Fitting a nanobody to a Brevundimonas nucleoside-triphosphatase

How do you grip a surface where oily side chains, charged groups and exposed backbone lie side by side? Covering the oily parts pays, but every polar group stripped of its water needs a new partner. That is the problem our nanobody faces on a nucleoside-triphosphatase from Brevundimonas. Every structure and binding outcome here is computed, and nothing is measured.

Here is the target: MGRRPLSPVPPAPGATLVLHGPVGGGKTPRASDLARAAALSGRRVGGVLALKTPAGRRYHDLWTGEEMAKEPAVDGEPVIEVGRFRFRAAAFAWAGQRIATAVAAGADLVIIDEVGPLELRGAGLAAALDALPPGLARVLLVRTGLEDAAAARFAVGPVAFDPPRD

And here is the starting nanobody: QVQLQESGGGLVQAGGSLRLSCTTSGFTDGLTILSWFRQAPGEEREFVGRINLLSGPTRYADSVKGRFTISRDNAKNTFYLQMNSLKTEDTAVYYCAARVLFSDDYYWGQGTQVTVSS

Computed backbone of the complex, before any changes:
Amino acid sequence: MGRRPLSPVPPAPGATLVLHGPVGGGKTPRASDLARAAALSGRRVGGVLALKTPAGRRYHDLWTGEEMAKEPAVDGEPVIEVGRFRFRAAAFAWAGQRIATAVAAGADLVIIDEVGPLELRGAGLAAALDALPPGLARVLLVRTGLEDAAAARFAVGPVAFDPPRD
Amino acid sequence: QVQLQESGGGLVQAGGSLRLSCTTSGFTDGLTILSWFRQAPGEEREFVGRINLLSGPTRYADSVKGRFTISRDNAKNTFYLQMNSLKTEDTAVYYCAARVLFSDDYYWGQGTQVTVSS
Repeated sequence: MGRRPLSPVPPAPGATLVLHGPVGGGKTPRASDLARAAALSGRRVGGVLALKTPAGRRYHDLWTGEEMAKEPAVDGEPVIEVGRFRFRAAAFAWAGQRIATAVAAGADLVIIDEVGPLELRGAGLAAALDALPPGLARVLLVRTGLEDAAAARFAVGPVAFDPPRD
Repeated sequence: QVQLQESGGGLVQAGGSLRLSCTTSGFTDGLTILSWFRQAPGEEREFVGRINLLSGPTRYADSVKGRFTISRDNAKNTFYLQMNSLKTEDTAVYYCAARVLFSDDYYWGQGTQVTVSS
């Protein structure tokens, strides 16, 4: 790909797209563009985006538009620590349930922001990913360096990478 | 810049129907969540319903579920609030609102008055 496309191409039914890039490198905006393009072509898009704004980090449910704050945790609330961040365990549970709900309601493409070390060791969104039907098309947002591990763990069908790889 | 303009408000008798419109512009990229809110005199704005422009189902406050319906016309950049079986407690200024992904801010229309007389 000699020039950056305006948006990534959604994966075909039964396929996996690994949408990868550095931390803070615009994967979530690119996934949002992909979701819009897929919807305009008639796909029913579910999944979650991990948003960051001045108010904090939250999940956005692509199916309903509802959101759940990932931080801050209240006293006594279970947390999941990712580097220096203390995220609410309830936010991951919420996101997993929203993914499952969209699939049960007829989503034919899910976008997962993101698959990282937490998911690769079976935590975070891993259970929701493992529960996806094997024929369901998926987009996995993955930071640079984890592409092969994420594909090996969670991909189905043909696997494409954006940006393309050697 | 996201801009919203409501229309279609007015006076209606209880039991009647009214359709509000919200014309939207300035959405360039990303997902936008469009909502209806209302505010009665002396009260805070309350959520009425929401539609995700992407592909999801609509969502409604319990007080209006079964009576109000949100729909949209993508060709006209317009979304609607169909209000049926109106009650006097539905009297309020109705606002359409948008939240653009990656922003904490809501963008608001000017509001349109709905008055339901007994």

We compare each mutant with the baseline, the best design so far, and keep its mutations only if it does better. The nanobody's binding loops are CDR1, CDR2 and CDR3.

Given N52P, L101D and F102W, the model would expect diminished binding. In the baseline, N52 in CDR2 hydrogen-bonds to the backbone of target L62, while L101 and F102 in CDR3 cover target T28, P29, L51 and H60. Proline cannot donate that bond, and aspartate is costly to bury, but the mutant has no reliable pose in which to check either idea.

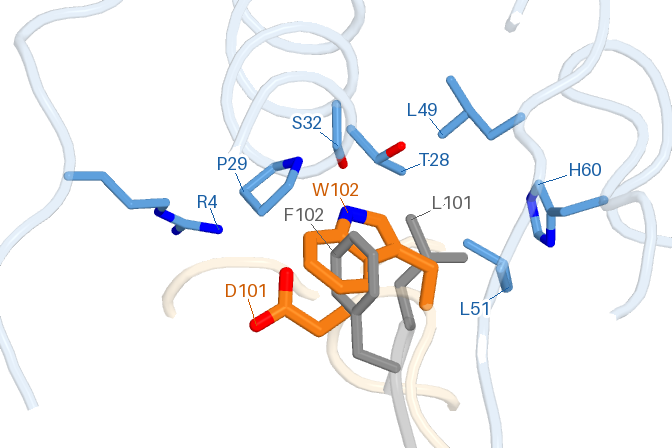
F102W and L101D near target P29, L51 and H60, with old side chains gray, new ones orange and target residues blue. In every panel, a dashed line is a polar contact in that particular model; the text counts only contacts that most of the models share.

For the mutant with L31I and D104T, predicted affinity falls. L31 in CDR1 has no lasting contact, whereas D104 in CDR3 forms a salt bridge with target R58 and hydrogen bonds to target T53 and the A55 backbone. The lost charge is a suspect, though the mutant's placement is uncertain.

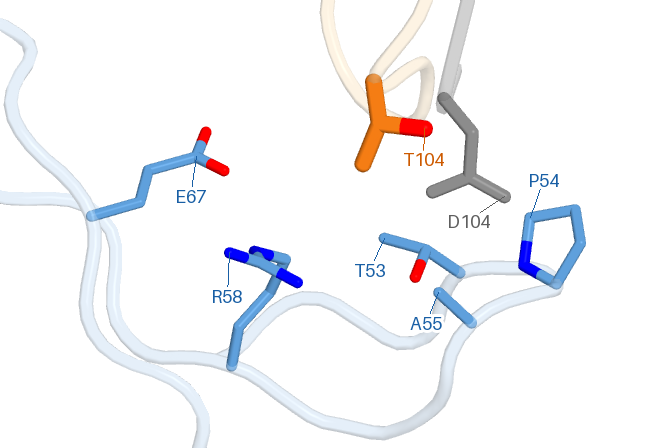
D104T beside target T53, A55 and R58.

Against the baseline, the F102L mutant loses on predicted affinity. The phenylalanine ring rests against target T28, P29 and L51. The smaller leucine may cover that patch less well in this design, but no dependable pose emerges.

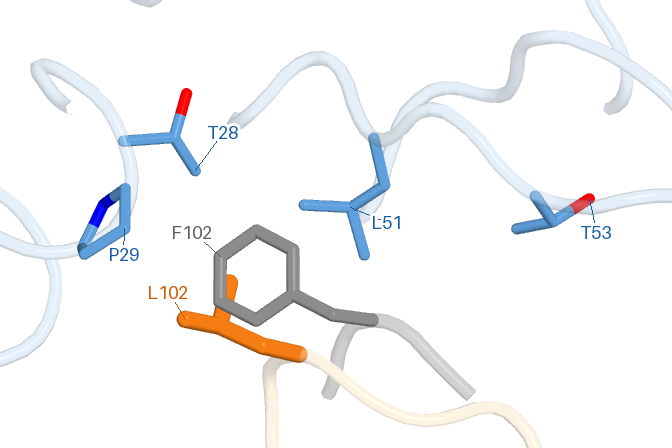
F102L beside target T28, P29 and L51.

For the mutant with G30L, R59N and R99Y, the modelled strength of binding shrinks. G30 in CDR1 only grazes target R36, but R59 in CDR2 and R99 in CDR3 pair with target E66 and E67, respectively. Neutral replacements cannot keep those salt bridges, which may be why the complex is poorly defined.

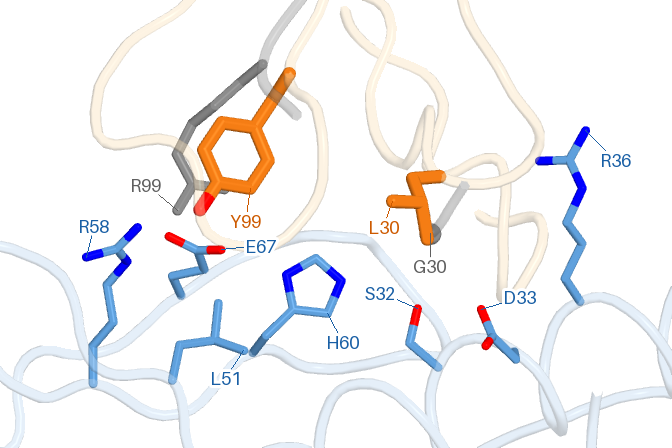
R99Y and G30L, laid onto the baseline pose, near target R36, R58 and E67.

Carrying N52S and R99W, the binder is impaired in predicted binding and cannot be placed with confidence. Serine may be too short to reach the backbone of target L62, and tryptophan gives up the salt bridge to target E67.

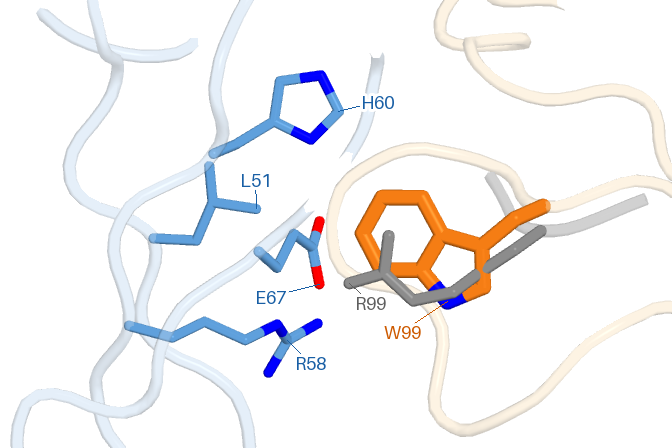
R99W, laid onto the baseline pose, near target R58, H60 and E67.

Given L101W, the model would expect weaker binding. The leucine sits against target L51 and H60, both on strands. Tryptophan is also hydrophobic, so its bulk is the likelier problem, although we have no trustworthy pose.

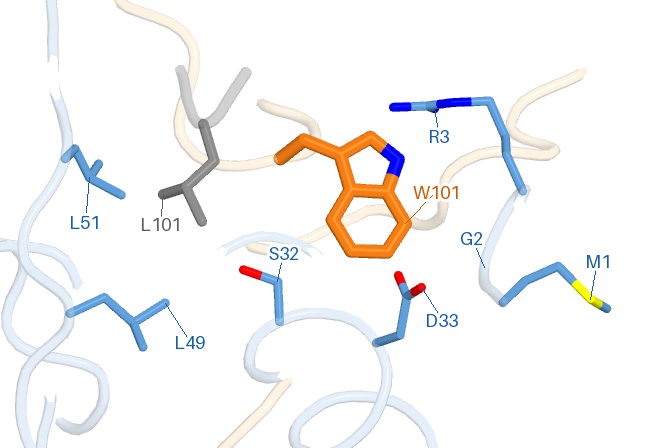
L101W with target S32, L49 and L51.

For the D104G mutant, computed affinity drops, and the pose is uncertain. Glycine has no side chain to offer target R58, T53 or A55, and it may also loosen the loop.

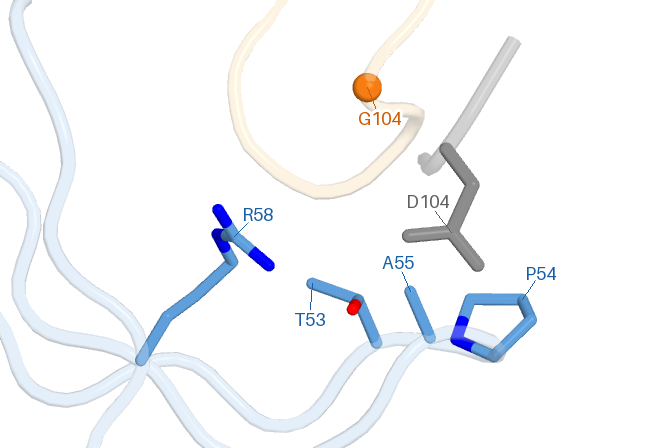
D104G beside target T53, A55 and R58.

Against the baseline, the mutant with G56R, P57A and F102L wins on predicted affinity, and we carry all three forward. In CDR2, where glycine only brushed target W63, R56 hydrogen-bonds to the backbone of target G42 and lies along target R44, despite their like charges. A57 keeps proline's contact with target W63. Nearby, binder L54 and S55 gain hydrogen bonds with target V45, R44 and W63.

In CDR3, L102 touches target P29 and S32, leaving T28 and L51. Binder L101 also leaves target L51, and D104 loses its hydrogen bonds to target T53 and A55. Since F102L alone does worse, a better-seated CDR2 is a plausible explanation, but no single mutation can take the credit.

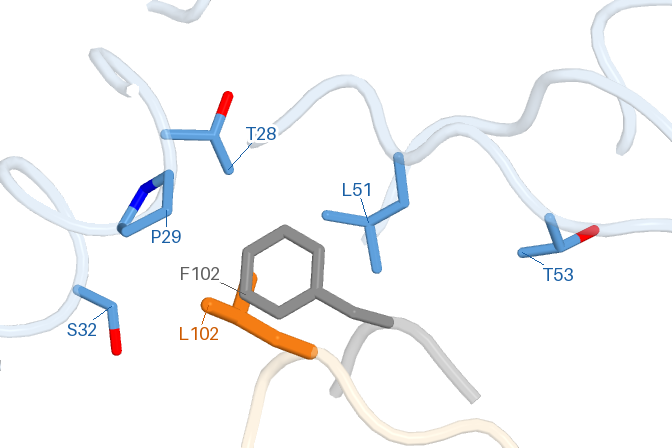
F102L among target T28, P29, S32 and L51.

For the mutant with L54V, R59Y and L101K, the predicted strength of binding shrinks sharply, leaving no clear pose. Valine shortens a side chain resting on the target helix at A35 and R36, and tyrosine forfeits the salt bridge to target E66. Lysine brings a charge where leucine nestles among target S32, L49, H60 and L62. Any of these could contribute.

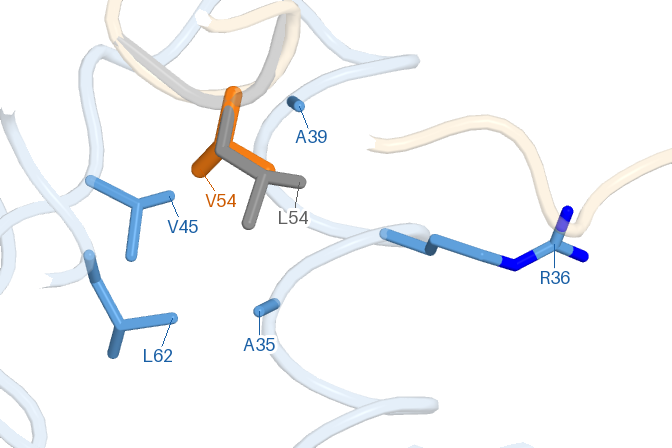
L54V, laid onto the baseline pose, near target A35, R36 and V45.

Carrying I33L, the binder is improved in predicted binding and becomes the baseline. This CDR1 position lies against target G65 both before and after. Moving the side chain's branch may ease the fit, but the contacts do not explain the gain.

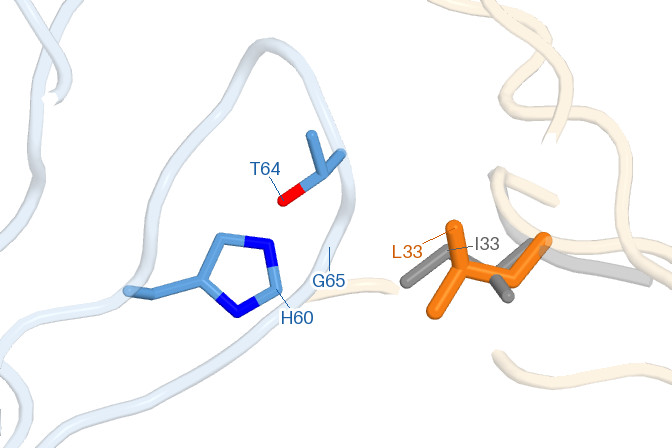
I33L beside target H60, T64 and G65.

Given S55F, the model would expect greatly diminished binding. Serine tucks against target W63 and hydrogen-bonds to its backbone, while its own backbone bonds to target R44. Phenylalanine lacks the hydroxyl and probably lacks room, and the mutant finds no convincing pose.

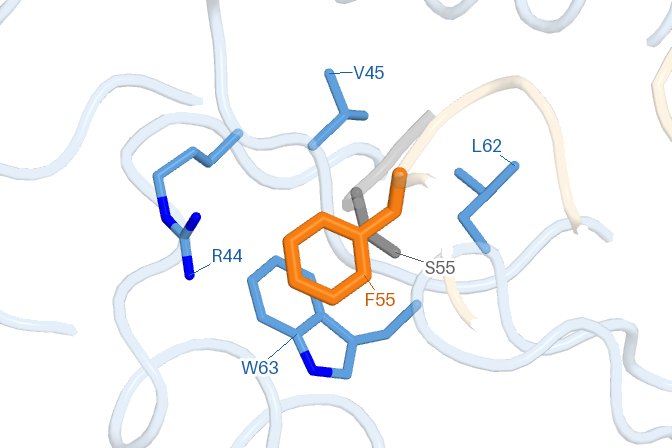
S55F beside target R44, V45 and W63.

For the mutant with R99E and D104Y, modelled affinity falls. Tyrosine settles against target T53, which aspartate by now only skims, and binder L102 picks up target L51. But E99 loses the salt bridge to target E67 and finds no steady partner. Turning positive to negative near that glutamate probably outweighs the added packing.

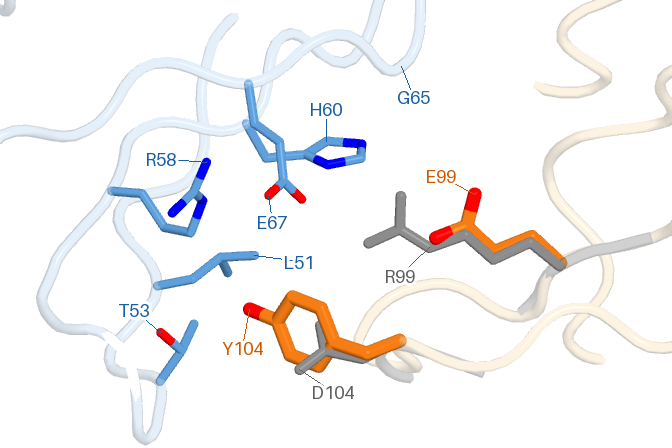
D104Y and R99E near target T53, R58 and E67.

Against the baseline, the mutant with L34Y, A57P and V100R loses heavily on predicted affinity, and its pose is unresolved. Neither L34 in CDR1 nor V100 in CDR3 steadily touches the target, so their replacements may act through the nanobody's own shape. Proline may also constrain CDR2 where alanine meets target W63.

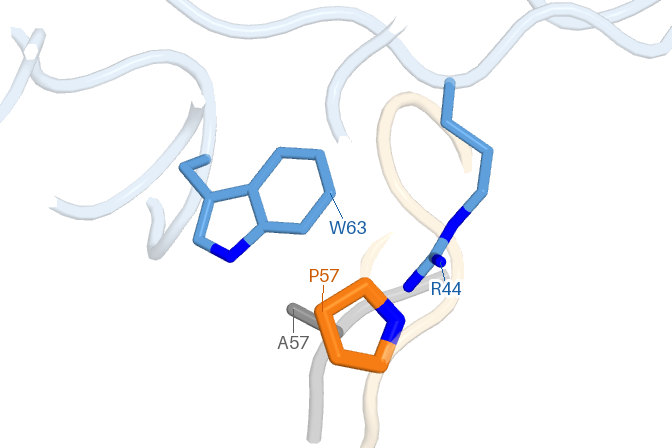
A57P beside target R44 and W63.

For the mutant with A57P and L102F, the computed strength of binding shrinks greatly. Both restore starting residues, and CDR3 recovers old contacts: F102 with target T28 and L51, and D104 with target T53 and A55. Yet P57 only grazes target R44 and W63, and binder R56 leaves target G42 and R44 for the backbone of A39. The seating of CDR2 seems to matter more than those recovered contacts, though we cannot separate the two mutations.

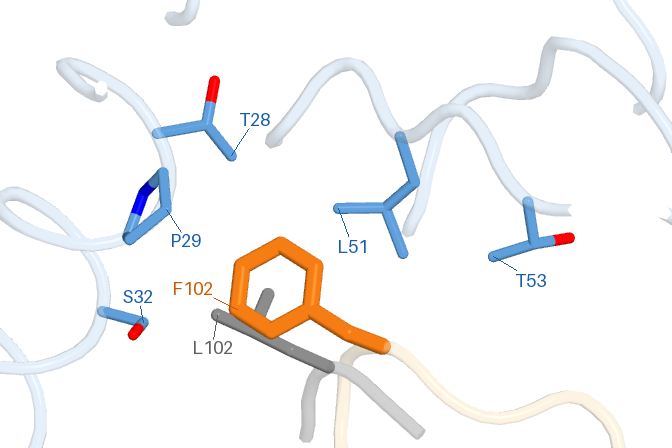
L102F among target T28, P29, S32 and L51.

Carrying S55Y, the binder is severely impaired in predicted binding, with no reliable pose. Tyrosine has a hydroxyl, but at the far end of a ring, presumably out of position for serine's bond to the backbone of target W63.

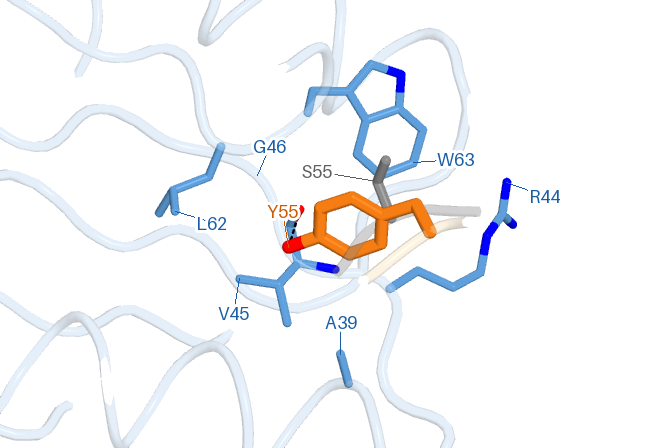
S55Y beside target R44, V45 and W63.

Given G30V and D104R, the model would expect improved binding, and both join the baseline. Where glycine hardly reached target R36, valine rests on the target helix at S32 and R36. Where aspartate skimmed target T53, arginine stretches across target L51 and T53 to a salt bridge with E67. Together these gains apparently outweigh the like charge of target R58 nearby and the loss of binder L54's packing on target R36 and binder R59's bridge to target E66.

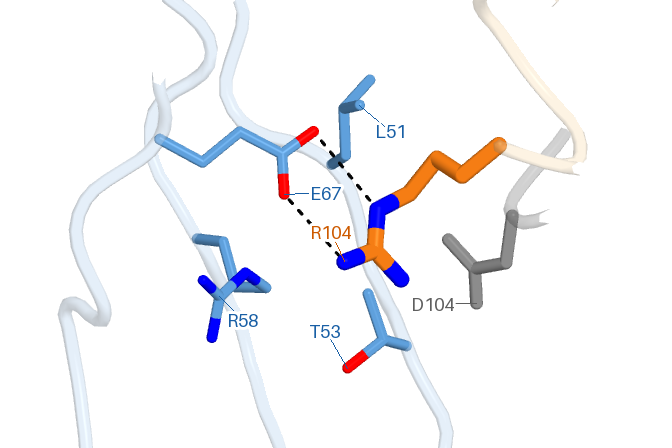
D104R among target L51, T53, R58 and E67.

For the R99K mutant, predicted affinity rises, and we keep the lysine. By now arginine only brushes target G65 and E67, and lysine does the same. Binder L101 gains contact with target L62, so the slimmer side chain may help CDR3 settle, but the direct contacts offer no explanation.

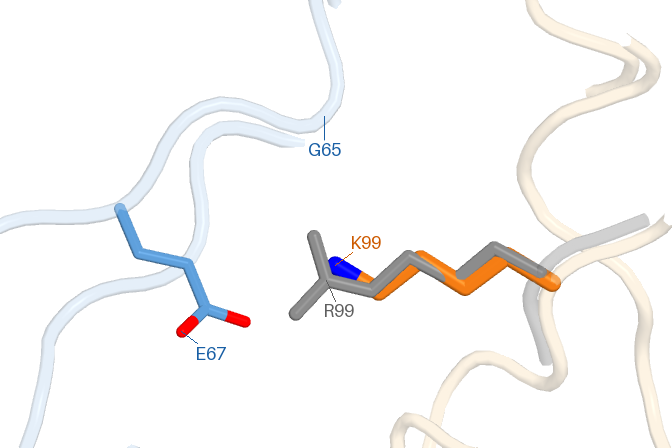
R99K beside target G65 and E67.

Against the baseline, the S55R mutant loses badly on predicted affinity and has no well-defined pose. Arginine could repel target R44, but uncharged phenylalanine and tyrosine fare poorly too. The likelier common cause is bulk where serine fits closely against target W63.

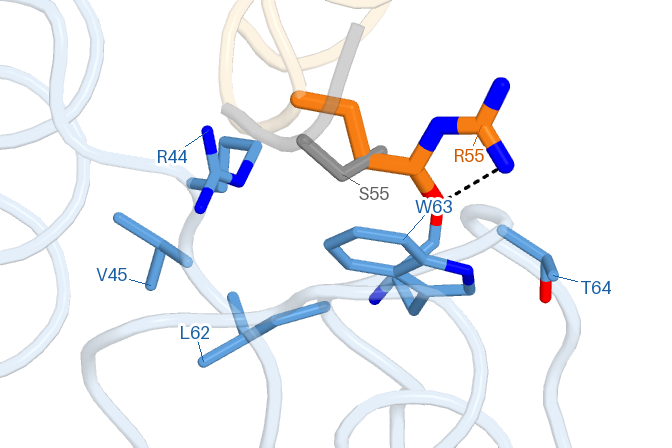
S55R beside target R44, L62 and W63.

The best design therefore carries G30V, I33L, G56R, P57A, R99K, F102L and D104R. It is predicted to bind far better than the start, with a confidently modelled interface.

Here is its sequence: QVQLQESGGGLVQAGGSLRLSCTTSGFTDVLTLLSWFRQAPGEEREFVGRINLLSRATRYADSVKGRFTISRDNAKNTFYLQMNSLKTEDTAVYYCAAKVLLSRDYYWGQGTQVTVSS

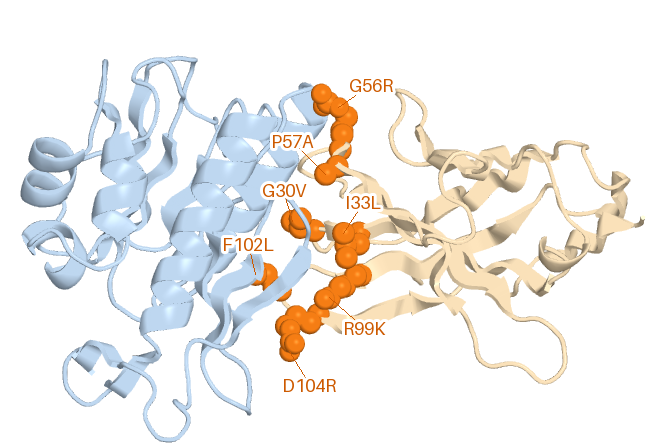
The whole final complex, with the target pale blue, the binder pale orange and side chains that differ from the start as orange spheres.

So what does this target want? The predictions favor a CDR2 that hydrogen-bonds to exposed target backbone: N52 to L62 and W63, L54 to V45, S55 to W63, and R56 to G42. They favor a small serine at binder position 55 and, in this setting, alanine over proline at 57.

Around that, they favor medium-sized aliphatic side chains: V30 and L102 on the target's helical surface around S32, L33 on target G65, and L101 among target L49, H60 and L62. Positive residues suit the target's glutamates, with binder R50 meeting E66, R104 meeting E67, and K99 close by.

They disfavor bulk at binder position 55, tryptophan at 101 and, less certainly, a charge at 101 or the loss of positive charge at 99. And they favor judging a side chain in context, since leucine at 102 does worse on its own and yet belongs to the best design.